# A nanobody against ribosomal protein bL25

The site on large ribosomal subunit protein bL25 posed a mixed chemical problem. Its strands offered nonpolar and aromatic side chains beside an exposed aspartate, while a nearby loop presented a tyrosine and three basic residues. A binder had to cover the greasy surface while accommodating charges of both signs.

The target, possibly one domain of the protein: MKNYTFSVNAMYRKKRGTNNSRKIRLKNKFPSVIYGHEPRISIPITLDHDTVFHLQKNKNFYLKNIKIKINLDVYFVKIKNVQWHPFKQKLLHIDFIIINNNTII

The starting binder, a 120-residue nanobody: QVQLQESGGGLVQPGGSLRLSCTASESPAPIVRMGWYRQISGKERELVARINFANGGIDYSDSVKGRFTITRDNTKNTVYLQMNSLKRGDTAVYYCNALIVENGEAEEIWGQGTQVTVSS

Co-folded model of the target and the binder:
Amino acid sequence: MKNYTFSVNAMYRKKRGTNNSRKIRLKNKFPSVIYGHEPRISIPITLDHDTVFHLQKNKNFYLKNIKIKINLDVYFVKIKNVQWHPFKQKLLHIDFIIINNNTII
Amino acid sequence: QVQLQESGGGLVQPGGSLRLSCTASESPAPIVRMGWYRQISGKERELVARINFANGGIDYSDSVKGRFTITRDNTKNTVYLQMNSLKRGDTAVYYCNALIVENGEAEEIWGQGTQVTVSS
Repeated sequence: MKNYTFSVNAMYRKKRGTNNSRKIRLKNKFPSVIYGHEPRISIPITLDHDTVFHLQKNKNFYLKNIKIKINLDVYFVKIKNVQWHPFKQKLLHIDFIIINNNTII
Repeated sequence: QVQLQESGGGLVQPGGSLRLSCTASESPAPIVRMGWYRQISGKERELVARINFANGGIDYSDSVKGRFTITRDNTKNTVYLQMNSLKRGDTAVYYCNALIVENGEAEEIWGQGTQVTVSS
């Protein structure tokens, strides 16, 4: 059995000028971050809103391991924090944290 | 800004070995991953090998698996590419590549490239 319940494709948030977060939301995507332990790093990513919104309807999404795939890069993570729009059913941002390698195996 | 310094290219006979190195300059910007791409004359740049510093993952292209090995010096921002059993088809310019994080955005940076020529 795999060490994750959900799989999500993402993109790195790459430099494209100013106002990057605003552009991301206009294209039905939202910014997120993967936090590492060693090195201590915040990896900026972009997620597809509708894909993640459907996944999070299963409440295990908040509790179980998630595989984030960015081309060839694979991160096994858990949700650390979620930011919702105060008035709409719209995801604004998710903080993920990389889980310990011992937990993966 | 982070800069990459490459070394170790050259001329080698088929079946020979070379070792490339790439060092990233010191910077407060964390490095997510480092690796090597190559450009064979007349073709697009392709992945050779890379190591992800955040999760320890290593990726090789199928064409170099078992012959090339990427390693990291944890005390430096340096990666090495050990290239064994070199073939004429490995002749290319080899570029070091890194993904860094600066000001909340990912940035890809490239070295100047080093020529590897496999010929008798």

Residues are numbered sequentially along each chain, rather than by an antibody convention. All structures were predicted, and every verdict on binding was computed from them, not measured. Each round changed the parent, the best design up to that point.

## The three binding loops

Round 1 made N52A/N55K/L99N, and the binder was predicted to attach far less firmly. In the parent's CDR2, N52 hydrogen-bonded to target D73 and Y75, while N55 bonded to the backbone of V74 and lay against Y75. In CDR3, L99 rested on target Y12. The variant had no reliable pose. Losing two amides and a nonpolar contact together plausibly explained this, but no single change could be blamed.

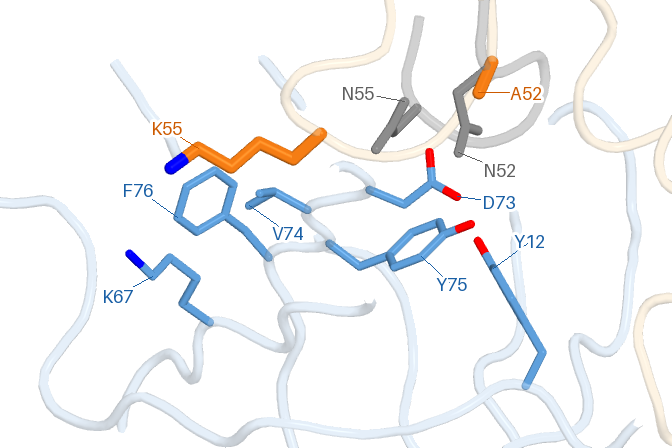
N55K and N52A on the parent's pose near target D73, V74 and Y75, with old side chains gray, new ones orange and target residues blue. The close-ups each come from a single predicted structure, whose polar contacts are dashed; only those that persist from model to model count as bonds in the text.

For R50H/F53I/V101Y in round 2, the computed binding call was much weaker than the parent's. Binder R50 had touched target L72 and formed a salt bridge with D73, F53 had grazed E38 and P39, and V101 had sat on P44. The variant could not be placed with confidence. Tyrosine may have been too bulky at 101, although the changes were not separated.

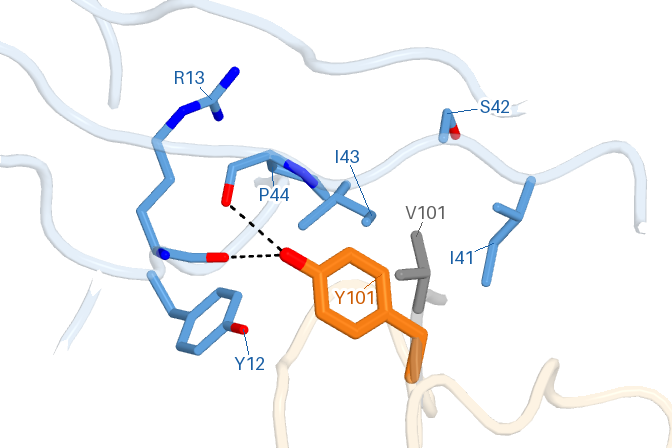
V101Y beside target I41, I43 and P44.

Round 3 tried V32F, which the model suggested would severely impair recognition. The CDR1 valine had nestled against target I41 and I43. No convincing complex emerged with phenylalanine, perhaps because its rigid ring could not fit a space suited to a compact, branched side chain.

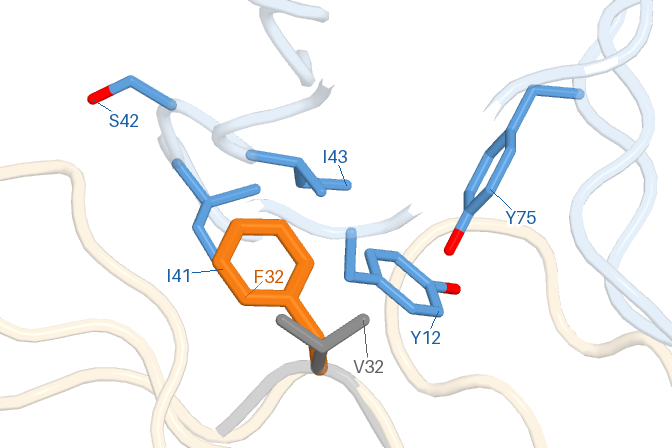
V32F on the parent's pose near target Y12, I41 and I43.

Carrying A106D in round 4, the binder was expected to hold much less firmly. A106 in CDR3 had made backbone-to-backbone hydrogen bonds with target R13 and K15 and touched K14. An acid might seem suited to these basic neighbors, yet the pose became uncertain. Where backbones pair so closely, a carboxylate may shed water without reaching a compensating charge.

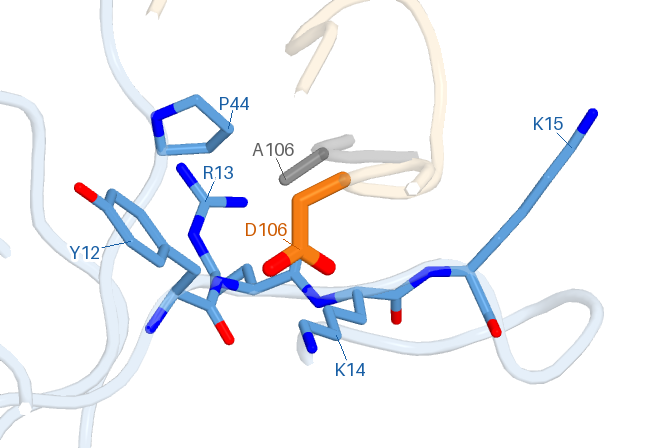
A106D on the parent's pose near target R13, K14 and K15.

The call on L99V in round 5 was a large predicted weakening. Valine kept the nonpolar character of the leucine that had met target Y12, but no dependable pose was found. Being shorter and branched nearer the backbone, it probably could not cover the ring in the same way.

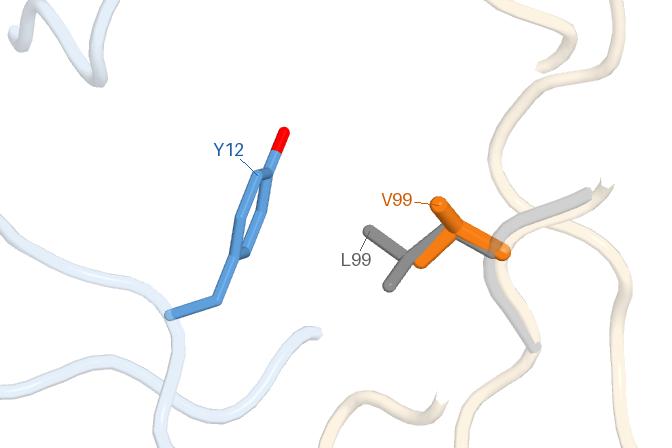
L99V on the parent's pose beside target Y12.

According to the model, A54G in round 6 probably impaired recognition greatly. This CDR2 alanine had only brushed target E38, P39, I41, I43, Y75 and I98, yet the glycine variant had no settled placement. Removing the methyl may have emptied a largely nonpolar hollow while also loosening the loop.

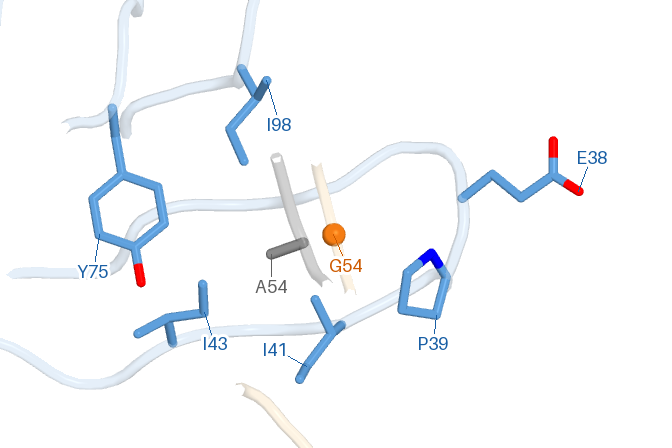
A54G on the parent's pose among target P39, I41, I43, Y75 and I98.

With E108G in round 7, predicted attachment was far weaker. The CDR3 glutamate had formed a salt bridge with target K14, and the variant gave no trustworthy pose. Glycine removed the charge and added flexibility, either of which could have mattered. The starting design remained the parent.

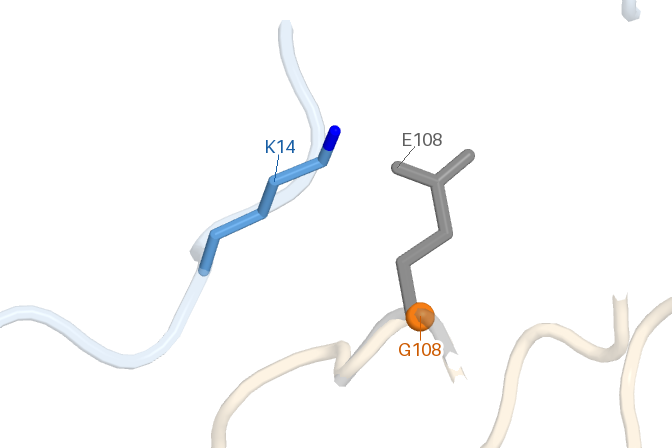
E108G on the parent's pose beside target K14.

## CDR2 and the target's strands

Round 8 introduced R50S, and the computed call was improved binding. The arginine's contact with target L72 and salt bridge with D73 disappeared, and serine made no lasting contact in their place, so the contacts did not explain the gain. Binder R33 also paired with D73, and a second arginine there may have been redundant or crowded. R50S was carried forward.

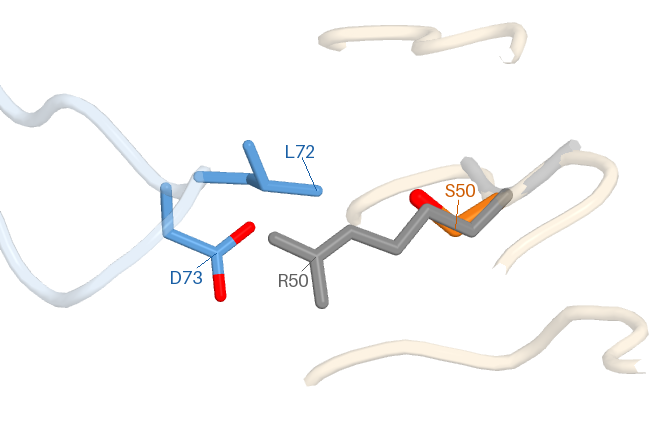
R50S near target L72 and D73.

In round 9, A54V was predicted to enhance recognition. Where alanine had merely skimmed the surface, valine pressed against target I41, I43 and Y75, apparently filling the hollow with its two extra carbons. Elsewhere, binder V32 gave up target I43 and reached Y12, and binder D59 gained contact with L72. This variant became the parent.

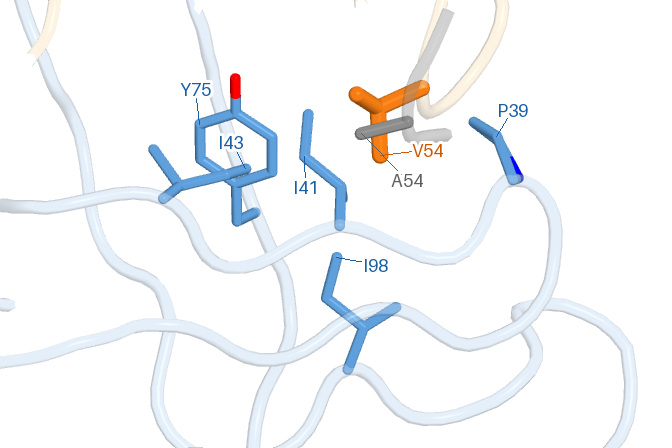
A54V among target I41, I43 and Y75.

Bearing R33Y/V54A/V101T in round 10, the binder was expected to attach far less firmly. The changes removed the charge by which CDR1's R33 paired with target D73, shrank the valine lying on I41, I43 and Y75, and put a hydroxyl where V101 met I41 and P44. No reliable pose resulted. Round 9 implied that reverting to alanine cost something, but the other two changes could not be weighed individually.

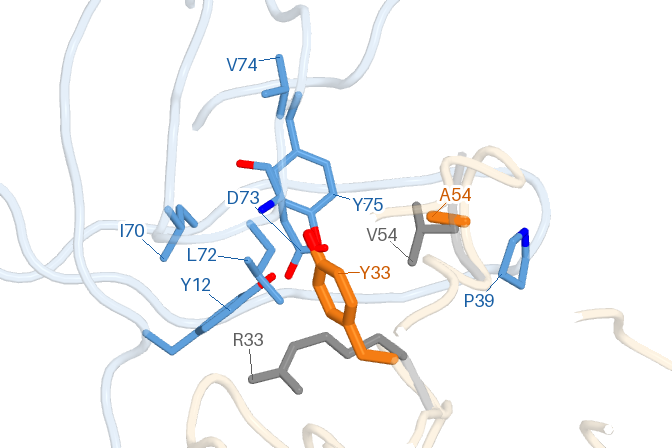
V54A and R33Y on the parent's pose near target L72, D73 and Y75.

For V32I/S50Y/E105D in round 11, the predicted call was stronger binding than the parent's. Binder I32 kept valine's contact with target Y12. Y50 lay against target L72 and D73 and hydrogen-bonded to D73, where serine had made no steady contact. In CDR3, the shorter D105 touched both target K14 and K15, whereas glutamate had touched only K15.

Tyrosine suited a spot with a leucine beside an acid, offering a ring to one and a hydroxyl to the other, while aspartate kept a negative charge near the lysines. The credit belonged to the set, however, and all three changes passed into the new parent.

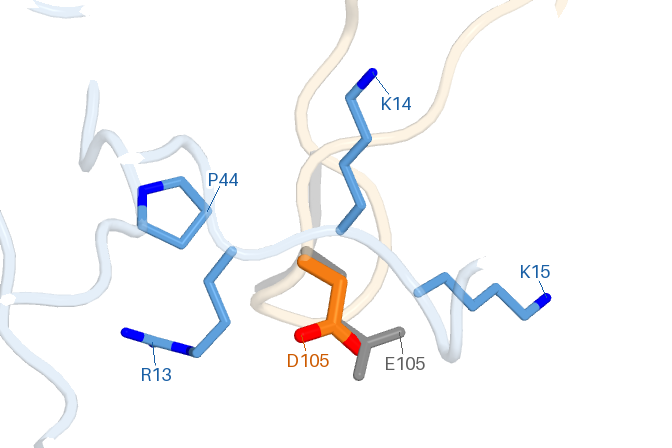
E105D beside target R13, K14 and K15.

## CDR3 and the surfaces around it

Round 12 made L99P, which in the model greatly impaired recognition. The parent's leucine still rested on target Y12, but the proline variant could not be positioned with confidence. Proline has little reach, lacks a backbone NH and restricts the chain, so it may have both lost the contact and distorted the base of CDR3.

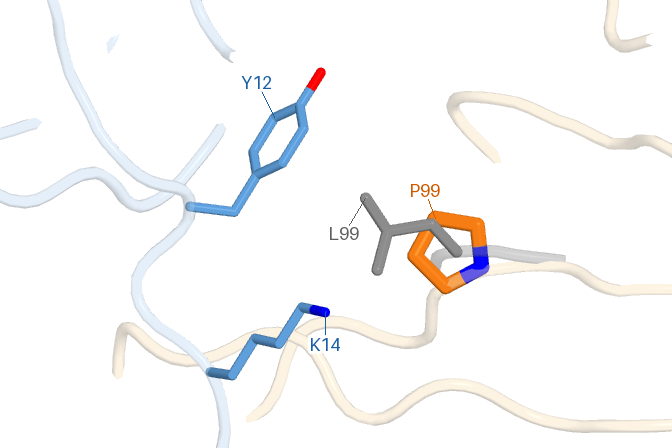
L99P on the parent's pose near target Y12 and K14.

Carrying R33L/G104R/A106I in round 13, the binder was predicted to hold far less firmly. L33 touched target Y12 instead of forming a salt bridge with D73. R104 made a backbone hydrogen bond to target R13, which glycine had only grazed along with P44. I106 contacted Y12, K14 and P44 and kept the backbone pairing with R13, but lost that with K15. Binder I32 also reached target I43.

The added contacts evidently did not compensate. The lost salt bridge, the reduced backbone pairing and a new positive charge beside a basic loop were all possible causes.

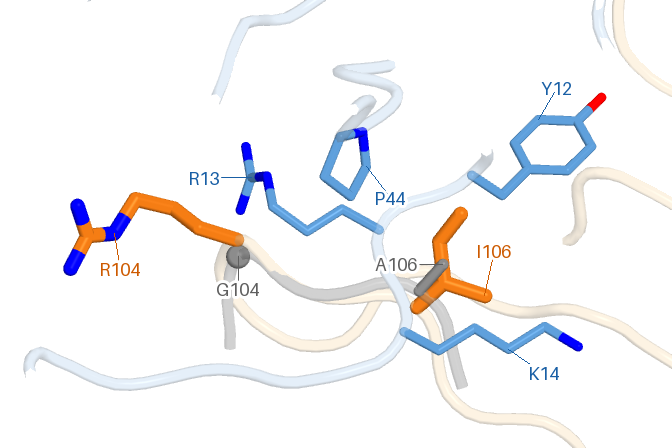
A106I and G104R near target Y12, R13, K14 and P44.

The computed call for V54L in round 14 was weakened binding. Leucine retained valine's contacts with target I41, I43 and Y75 and added P39, but binder A106 lost its contact with target K14. The larger side chain may have overfilled the hollow and shifted the binder. Together with glycine and alanine, this suggested a size optimum near valine.

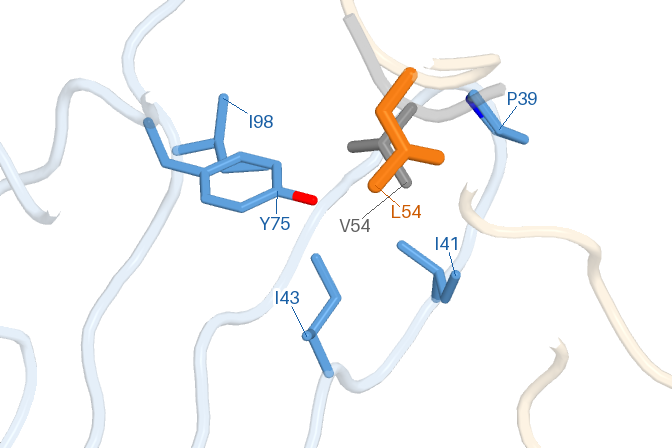
V54L among target P39, I41, I43 and Y75.

By the model's account, L99R in round 15 probably impaired recognition. Arginine still lay against target Y12, and an unfavorable approach between binder D59 and target D73 disappeared. However, binder A106 moved onto Y12 and P44, losing its contact with K14 and its backbone bond with K15. Arginine's length may have preserved a contact that valine and proline could not, while its charge or bulk disturbed the neighboring loop.

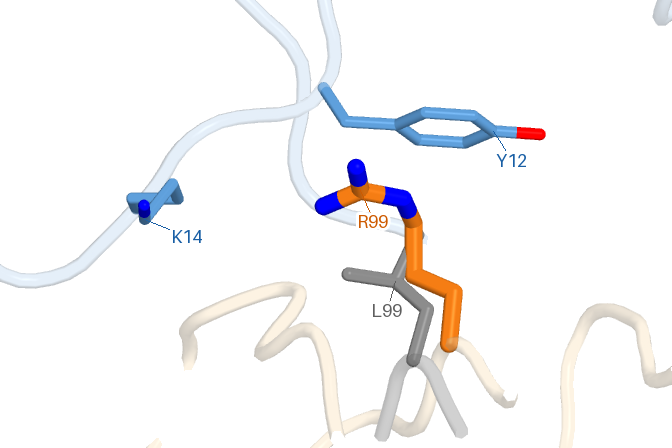
L99R near target Y12 and K14.

With R33V/G104M/D105G in round 16, the binder was expected to attach much less firmly. The changes removed the salt bridge to target D73, added bulk where glycine had skimmed R13 and P44, and deleted the acid beside K14 and K15. No credible pose remained. All three variants that replaced R33 had fared very poorly, although each carried other changes too.

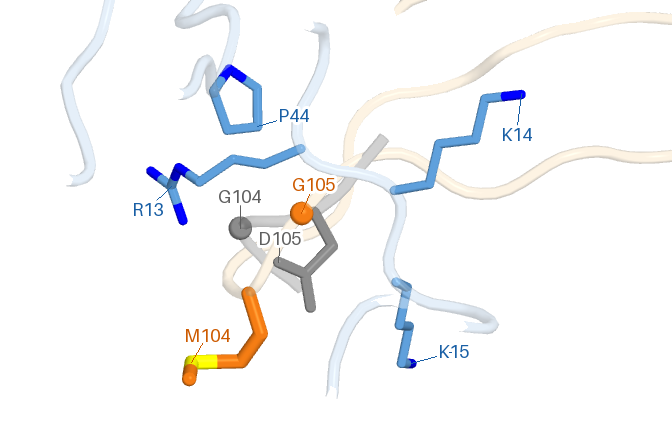
D105G and G104M near target R13, K14, K15 and P44.

For A106P in round 17, the predicted call was weaker than the parent's. Proline touched target Y12, R13 and P44, but alanine's K14 contact and backbone bonds with R13 and K15 were gone, consistent with proline having no NH to donate. Binder D105 gained a hydrogen bond to the K15 backbone, Y50 gained one to the L72 backbone, and I32 reached I43. Meanwhile Y50, V54 and D59 lost packing against target D73, I43 and L72, respectively. The rearrangement apparently failed to replace the original pairing.

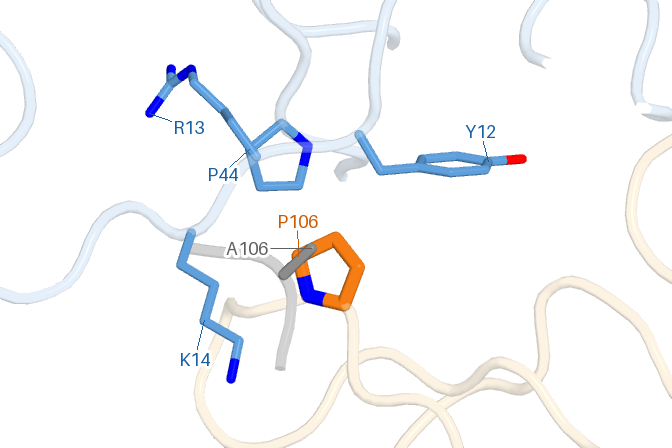
A106P near target Y12, R13, K14 and P44.

## The assembled interface

The best design was that of round 11, which differed from the start by V32I/R50Y/A54V/E105D. It had a confidently modelled interface and was predicted to bind far better than the starting nanobody.

Its sequence: QVQLQESGGGLVQPGGSLRLSCTASESPAPIIRMGWYRQISGKERELVAYINFVNGGIDYSDSVKGRFTITRDNTKNTVYLQMNSLKRGDTAVYYCNALIVENGDAEEIWGQGTQVTVSS

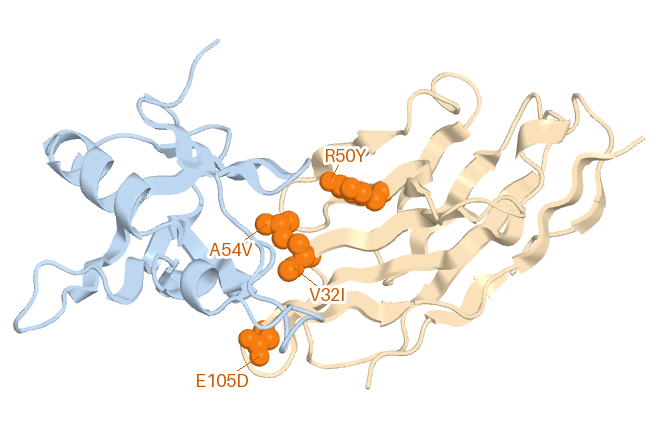
The final complex, with the target pale blue, the binder pale orange and side chains that differ from the start as orange spheres.

On the target's strands, the predictions favored closely fitted nonpolar side chains. Valine at binder position 54 suited target I41, I43 and Y75 better than smaller or larger residues did, with binder P30 and V101 also covering I41. Target Y12 was best served by leucine at 99 and a branched aliphatic residue at 32.

Around target D73, the favored design used a salt bridge from R33, hydrogen bonds from N52 and Y50, and a bond from N55 to the neighboring V74 backbone. The evidence for these residues came from contacts and combined changes. Along the target's R13 to K15 loop, the predictions favored a small alanine at 106 that allowed backbone pairing, flanked by acids at 105 and 108.

They argued against phenylalanine at 32, arginine at 50, glycine at 54 or 108, a shorter or charged residue at 99, and aspartate or proline at 106. Extra contacts were a poor bargain in these models when they came with a looser hold on the target's basic loop.